Student: The target is an F-box associated domain-containing protein from Caenorhabditis, and its site consists of a strand and the loops around it.

Target sequence: MGCIFNGTLQCSDWIVAENFRWFDAEQFQDLHCQLIRLQKTHVTSRHVEALIIKWRNSEEQLGKGVKNIKFFDVQVHGGVQNFDFLGVGAQPKGSVQRPNEFNVFNNDYDFTNAFDIIHPDGTLASLKVVEGLDRVLFVVWNR

Starting minibinder, 65 residues: SIILKMLYPILKKIAKEHAKVTDAVEESGEETEEQRKRIAELEKLIRPLASILAANGIGIELPNN

Predicted structure:
């Protein structure tokens, strides 16, 4: 499984890797740390889509399995231009109130114009693709 | 635990060496047979160490080269 989170900003359930090329990208869907920031990866848009789909399909309680994930920022390999927003259930921001920013790893990540993804259990997440940096950002609100 | 605190520096050191070799491959656009073997050797060490630390709830930060 992976990391365990204690529910505070001093989370021990996190991974930050400035070079993640050692990690088997096919196992990315099993990376369930709460806070994730990865650079220089073999992870593709397809792998990120699979993780998000797994999150949407999970019936586990919040904080368990894939629903342990609170935030990820992943630099993907092979570009993000073909990212399948429709396939992961992304919708333009609606009327649902949510924060515009998420502070983690000493960064304020801007989700103002991000897409939203609604889990069947009602949990809201936001998704942003940063094409110039080949990064996919994902945050789960209401946790 | 004291053992986990000792394993983490070892992981960081090995991850730094792996980053050095993989960065060199990326910069040259080519991977020699010796680089390929060295990368495989380092990955065999990194993966179980990272897994052990993660399984024990240890937050992991790995450096670039």
């Amino acid at each position: 499984m992976g990391c365990i989170f204690n529910g505070t900003l001093q989370c021990s359930d996190w991974i930050v890797a400035e070079n993640f090329r050692w990690f088997d990208a096919e196992q990315f869907q099993d990376l369930h740390c709460q806070l994730i920031r990865l650079q220089k990866t073999h992870v593709t848009s397809r792998h990120v889509e699979a993780l998000i789909i797994k999150w949407r399909n999970s019936e586990e309680q919040l904080g368990k399995g894939v629903k342990n994930i609170k935030f990820f920022d992943v630099q993907v390999h092979g570009g993000v231009q073909n990212f399948d927003f429709l396939g992961v259930g992304a919708q333009p921001k609606g009327s649902v109130q949510r924060p515009n920013e998420f502070n983690v790893f000493n960064n304020d990540y801007d989700f103002t114009n991000a897409f939203d993804i609604i889990h069947p259990d009602g949990t809201l997440a936001s998704l942003k693709v940063v094409e110039g940096l080949d990064r996919v950002l994902f945050v789960v609100w209401n946790r | 635990s004291i053992i986990l605190k000792m394993l983490y520096p070892i992981l960081k050191k090995i991850a730094k060496e792996h980053a050095k070799v993989t960065d060199a491959v990326e910069e040259s656009g080519e991977e020699t047979e010796e680089q390929r073997k060295r990368i495989a050797e380092l990955e065999k060490l990194i993966r179980p160490l990272a897994s052990i630390l993660a399984a024990n709830g240890i937050g992991i930060e790995l450096p670039n080269n």

How do they fit together?

Tutor: Both the structures and the outcomes here come from computation, not experiment. Binder I60 and L62 pair backbone to backbone with target W14, V16 and E18. Binder H18 in helix 1 joins E43, I46, R47 and A50 in helix 2 around target W22. Binder T22 hydrogen-bonds to target N19 and R21, and binder D23 forms salt bridges with target R21 and K40.

Student: What do the binder replacements H18F, I60V and N64L do together?

Tutor: They are predicted to be strongly deleterious, leaving no reliable pose. Originally H18 rests against target R21 and W22, I60 against I15, and N64 hydrogen-bonds to E18 and K40. Losing polar groups may matter, but no single replacement can be blamed. The start remains the incumbent, our best design so far.

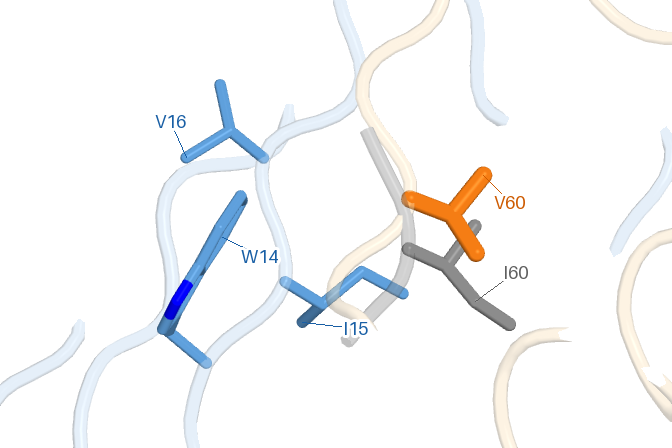
Binder I60V near target W14, I15 and V16, with the old side chain gray, the new one orange and target residues blue. Only one of the repeated predictions is pictured each time, with dashes for its possible hydrogen bonds; some don't hold up in repeat predictions, and the text doesn't count them.

Student: And I58L, G59E and L62F?

Tutor: That variant is predicted to be neutral and is not kept. F62 retains its strand pairing and adds contact with target I15. However, loop residue E59 approaches the like-charged target D13, and binder I60 loses its backbone bond to target W14. Gains and losses may cancel.

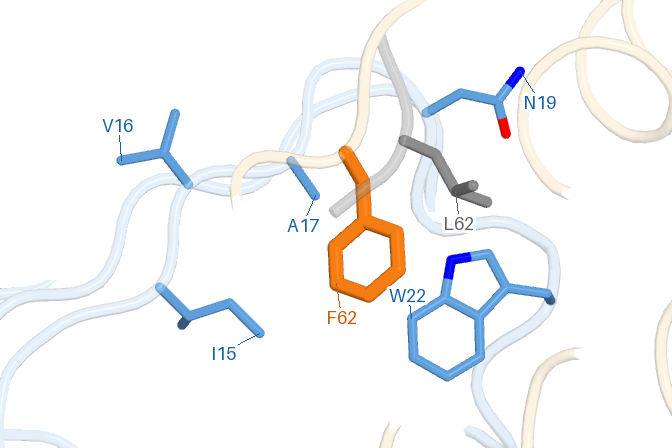
Binder L62F beside target I15, A17 and W22.

Student: How does E43R in helix 2 fare?

Tutor: It gives a poorer predicted binder. Arginine lies against target W22 as glutamate does, and binder E26 gains a salt bridge to target R21, so the contacts don't explain the decline.

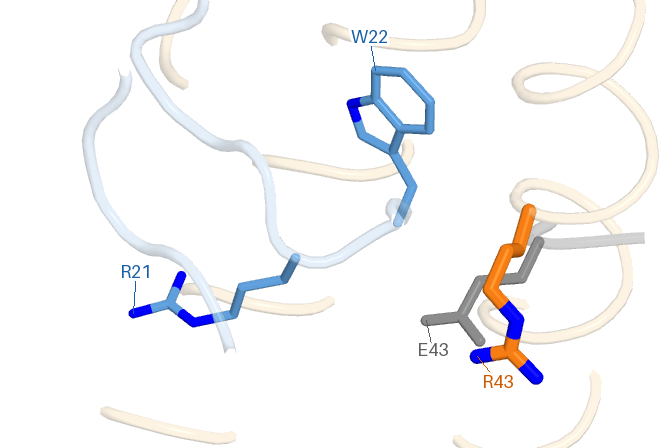
Binder E43R near target R21 and W22.

Student: What about A19I, E43D and E61S?

Tutor: The combination is computed to be highly unfavorable. In the incumbent, A19 touches target N19, E43 touches W22, and E61 lies across W14 and V16. The variant has no dependable pose, so the cause is unresolved.

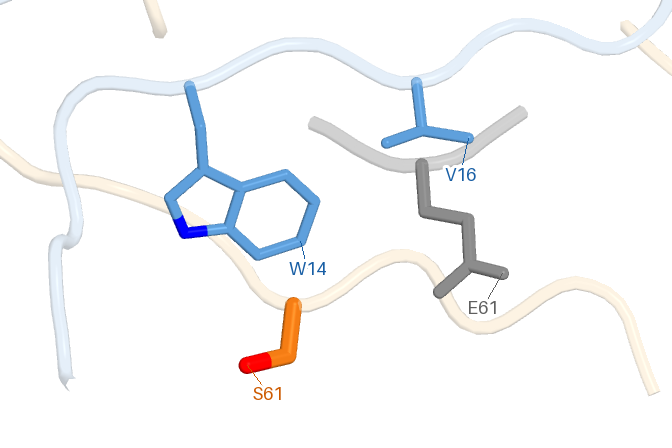
Binder E61S, laid onto the earlier pose, beside target W14 and V16.

Student: Suppose helix 1 takes A19L and D23N?

Tutor: The result is a far poorer predicted binder, with no trustworthy placement. Neutral asparagine cannot reproduce aspartate's salt bridges to target R21 and K40. That is a plausible cost, though this pair doesn't separate it from the larger residue beside target N19.

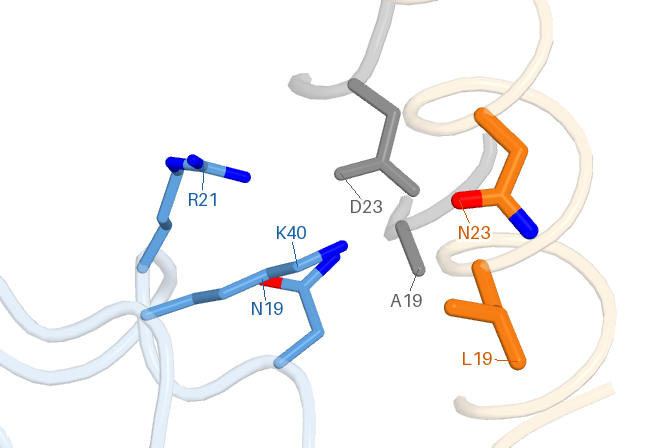
Binder D23N and A19L near target N19, R21 and K40.

Student: And A19K alone?

Tutor: It is predicted to be severely deleterious. Alanine sits against target N19, while the lysine variant finds no convincing pose. A positive charge may be repelled by the nearby target K40.

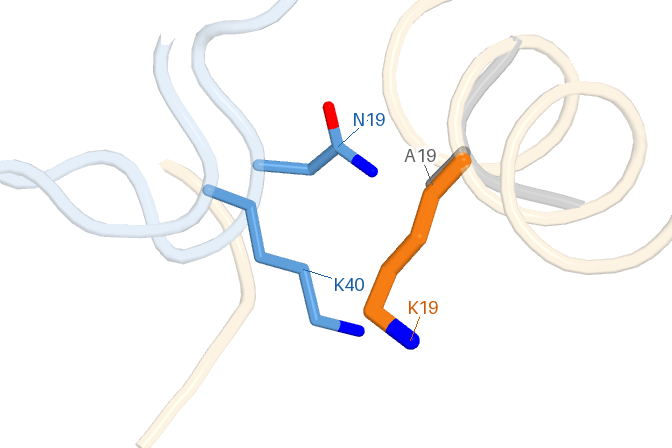
Binder A19K, laid onto the earlier pose, near target N19 and K40.

Student: What happens with I58T and L62D?

Tutor: They are computed to be unfavorable. T58 gains a backbone bond to target W14, and D62 still pairs with target V16, but leucine's packing against target W22 disappears. Binder N64 also lets go of target E18. A carboxylate probably makes a poor cover for the tryptophan ring.

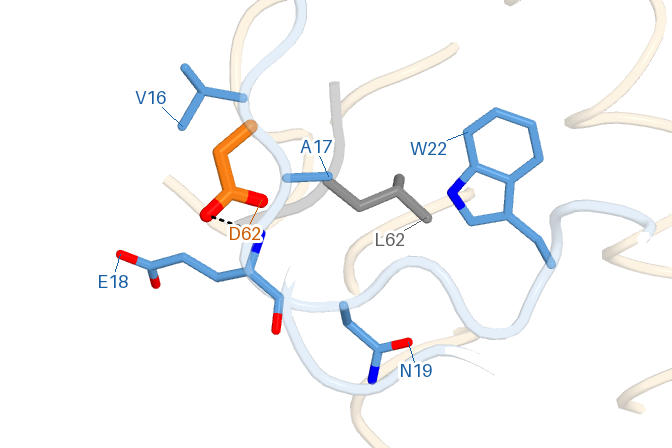
Binder L62D near target V16, E18 and W22.

Student: How about E61L in the strand?

Tutor: It is predicted to be neutral, so the incumbent stays. Either side chain lies across target W14 and V16, suggesting that the charge is dispensable. Binder N64 loses its hydrogen bond to target K40.

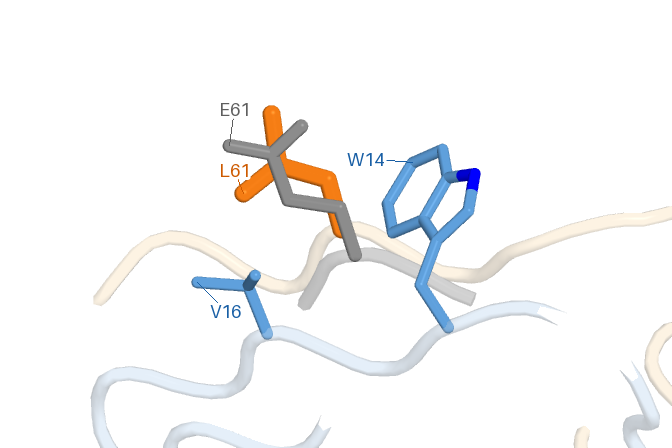
Binder E61L beside target W14 and V16.

Student: What does R47M in helix 2 do?

Tutor: This replacement is computed to be unfavorable. Methionine touches target F5, T8, L9, W22 and F23, but cannot make arginine's hydrogen bond to the W22 backbone. Binder N64's backbone bond to target E18 also goes. Broader packing apparently fails to compensate.

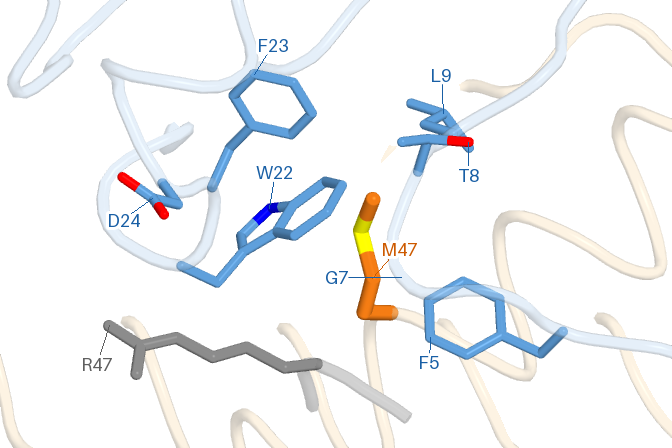
Binder R47M among target F5, T8, L9, W22 and F23.

Student: And I3F in helix 1?

Tutor: It is predicted to be neutral and is set aside. Neither side chain consistently reaches the target. Hydrogen bonds to target R21 and E18 drop out elsewhere without evident cost.

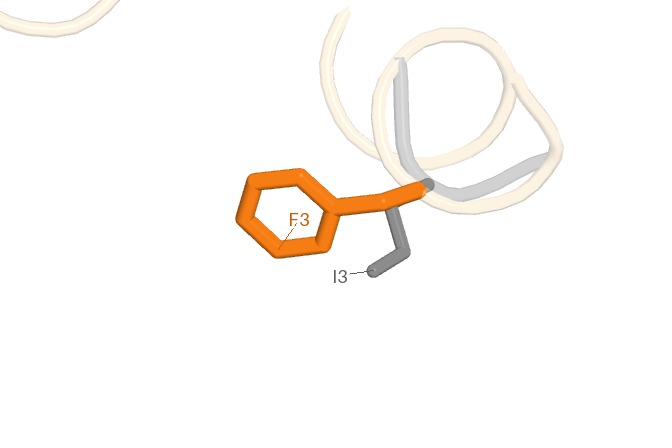
Binder I3F, with the old binder laid onto the new pose and no target residue close enough to draw.

Student: What of A54T with G59P?

Tutor: This variant is a better predicted binder and becomes the incumbent. Position 54 in helix 2 makes no lasting contact before or after, while loop residue P59 rests against target W14, which glycine only grazes. Binder T22's bond to target R21 and R47's packing against target W22 are lost. Proline may steady the approach to the strand, but neither replacement is isolated.

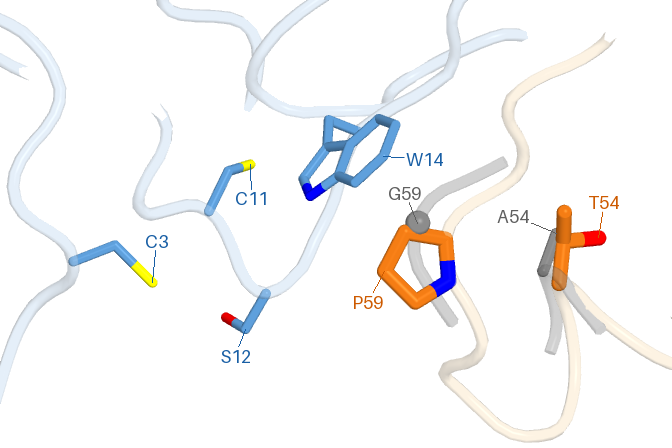
Binder A54T and G59P near target C11, S12 and W14.

Student: How does P48V in helix 2 compare with that incumbent?

Tutor: It is predicted to be deleterious. Proline has no consistent contact, and valine merely brushes target F5. Binder T22 and E26 gain polar contacts with target R21 while D23 loses one with target N19, which offers no clear explanation.

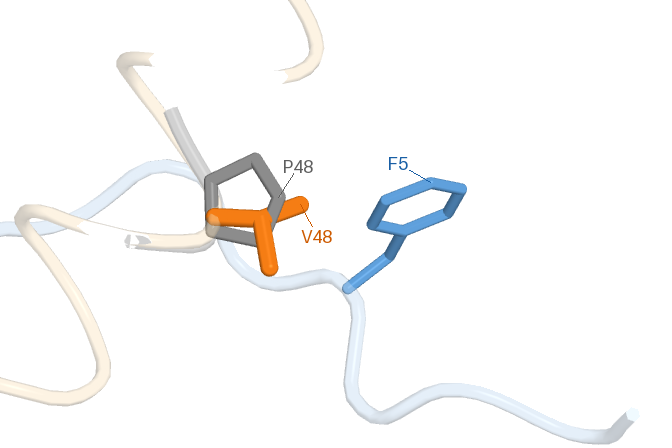
Binder P48V near target F5, with the old binder laid onto the new pose.

Student: And P63K, just past the strand?

Tutor: It is predicted to be beneficial and joins the incumbent. Lysine lies against target E18, which proline hardly reaches, although binder E61 loses contact with target V16. Opposite charges may help, but no salt bridge is modelled.

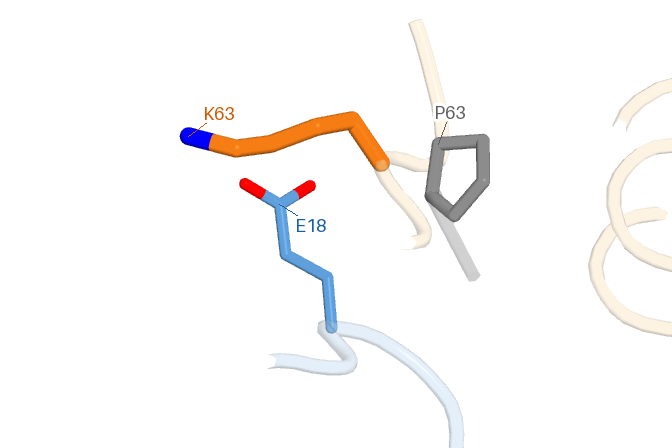
Binder P63K beside target E18.

Student: What about R47E, T54D and N64M?

Tutor: Together they are computed to be very unfavorable, with no credible pose. In the current incumbent, R47 hydrogen-bonds to the backbone of target W22, T54 to that of Q10, and N64's backbone bonds to E18. Carboxylates cannot donate hydrogen bonds as arginine and threonine do, which may contribute.

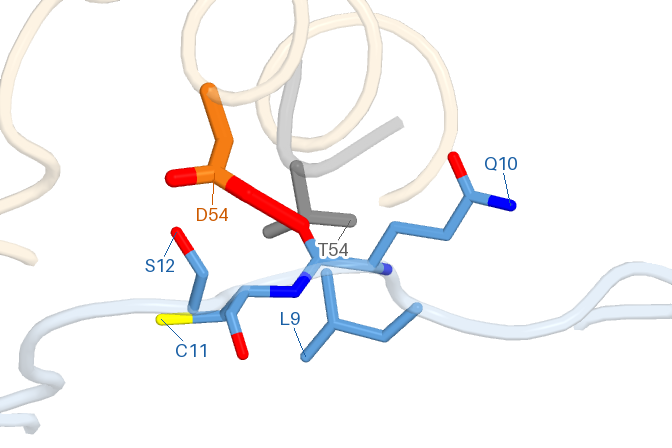
Binder T54D near target Q10 and C11.

Student: How does L62Q fare?

Tutor: It makes a poorer predicted binder. Strand pairing survives, and glutamine adds hydrogen bonds to target W22 and the N19 backbone, but loses leucine's packing against W22. Alongside the aspartate and phenylalanine variants, this suggests that position 62 needs a hydrophobic side chain.

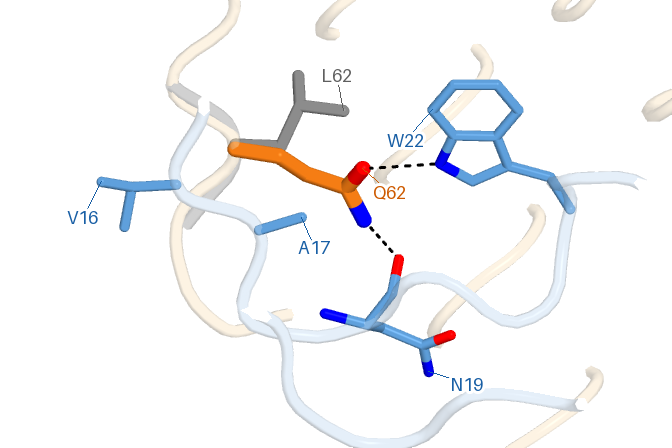
Binder L62Q near target A17, N19 and W22.

Student: And H18Q with G57L?

Tutor: That pair is predicted to be strongly deleterious, and its placement is uncertain. It removes the histidine ring from beside target R21 and W22, and a flexible loop glycine near target S12. Either could be responsible.

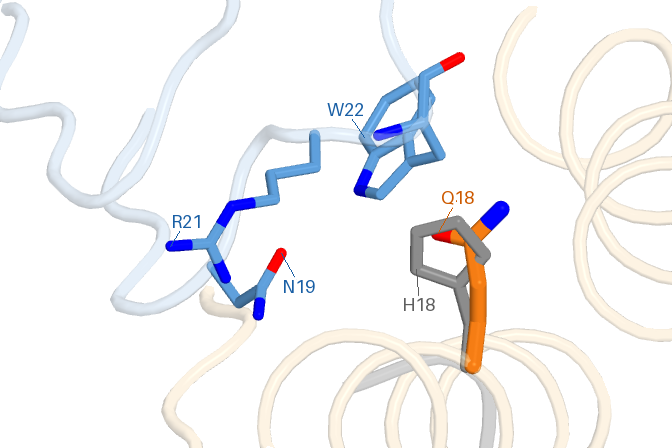
Binder H18Q, laid onto the earlier pose, near target N19, R21 and W22.

Student: What do T22V and R47Q do?

Tutor: They yield a much poorer predicted binder. Q47 keeps the bond to target W22's backbone, but V22 trades a hydrogen bond to target N19 for packing against R21. Binder H18 and D23 also lose their hold on target R21. Disruption of this polar cluster is a plausible cause, though Q47 may share the blame.

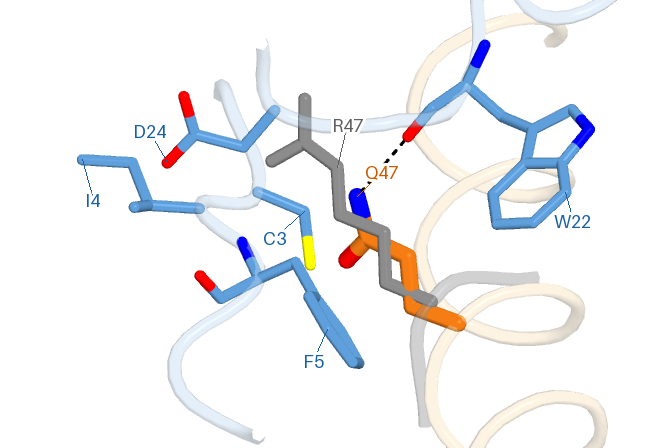
Binder R47Q near target F5 and W22.

Student: And A19L, E43D and P48V together?

Tutor: This variant is computed to be favorable and becomes the incumbent. L19 keeps alanine's contact with target N19 and also reaches K40. D43 still touches target W22, and position 48 still only grazes F5. Binder H18 gains a hydrogen bond to target N19 as T22 and D23 lose theirs, and T22 bonds to target R21. Leucine's reach may help, but each replacement also appears in an earlier losing variant, so context seems to matter.

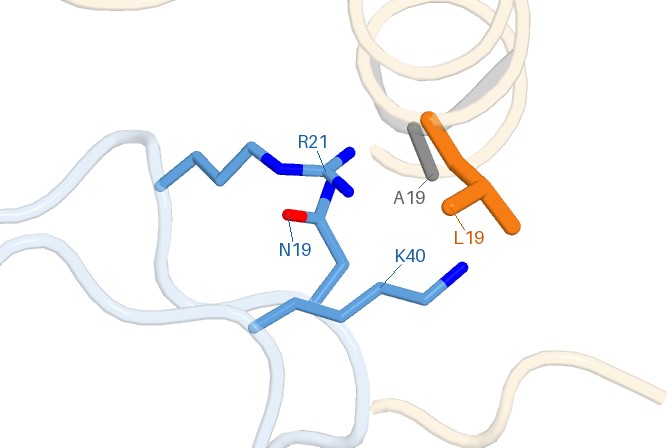
Binder A19L near target N19, R21 and K40.

Student: Which design is best overall?

Tutor: This incumbent, a far better predicted binder than the start, carrying A19L, E43D, P48V, A54T, G59P and P63K.

Its sequence: SIILKMLYPILKKIAKEHLKVTDAVEESGEETEEQRKRIAELDKLIRVLASILTANGIPIELKNN

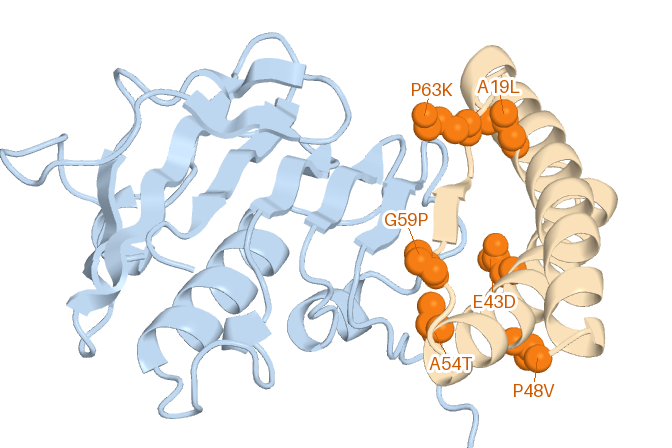
The final complex, with the target pale blue, the binder pale orange and side chains that differ from the start as orange spheres.

Student: So what does this target want from a binder?

Tutor: The predictions favor a strand at binder positions 60 to 62 that pairs with target V16 and E18, with a hydrophobic residue at 62. They favor enclosing target W22 with binder H18, D43, I46, A50 and L62, while R47 donates a hydrogen bond to its backbone. Target R21 and K40 appear best met by a hydroxyl at binder 22 and an acid at 23.

Around that core, they favor lysine at 63 beside target E18 and, in combinations only, proline at 59 against W14, threonine at 54 by Q10 and leucine at 19 against N19 and K40. They disfavor positive charge at binder 19 or 43, polar residues at 62, and giving up the hydrogen bond at 47 for extra packing.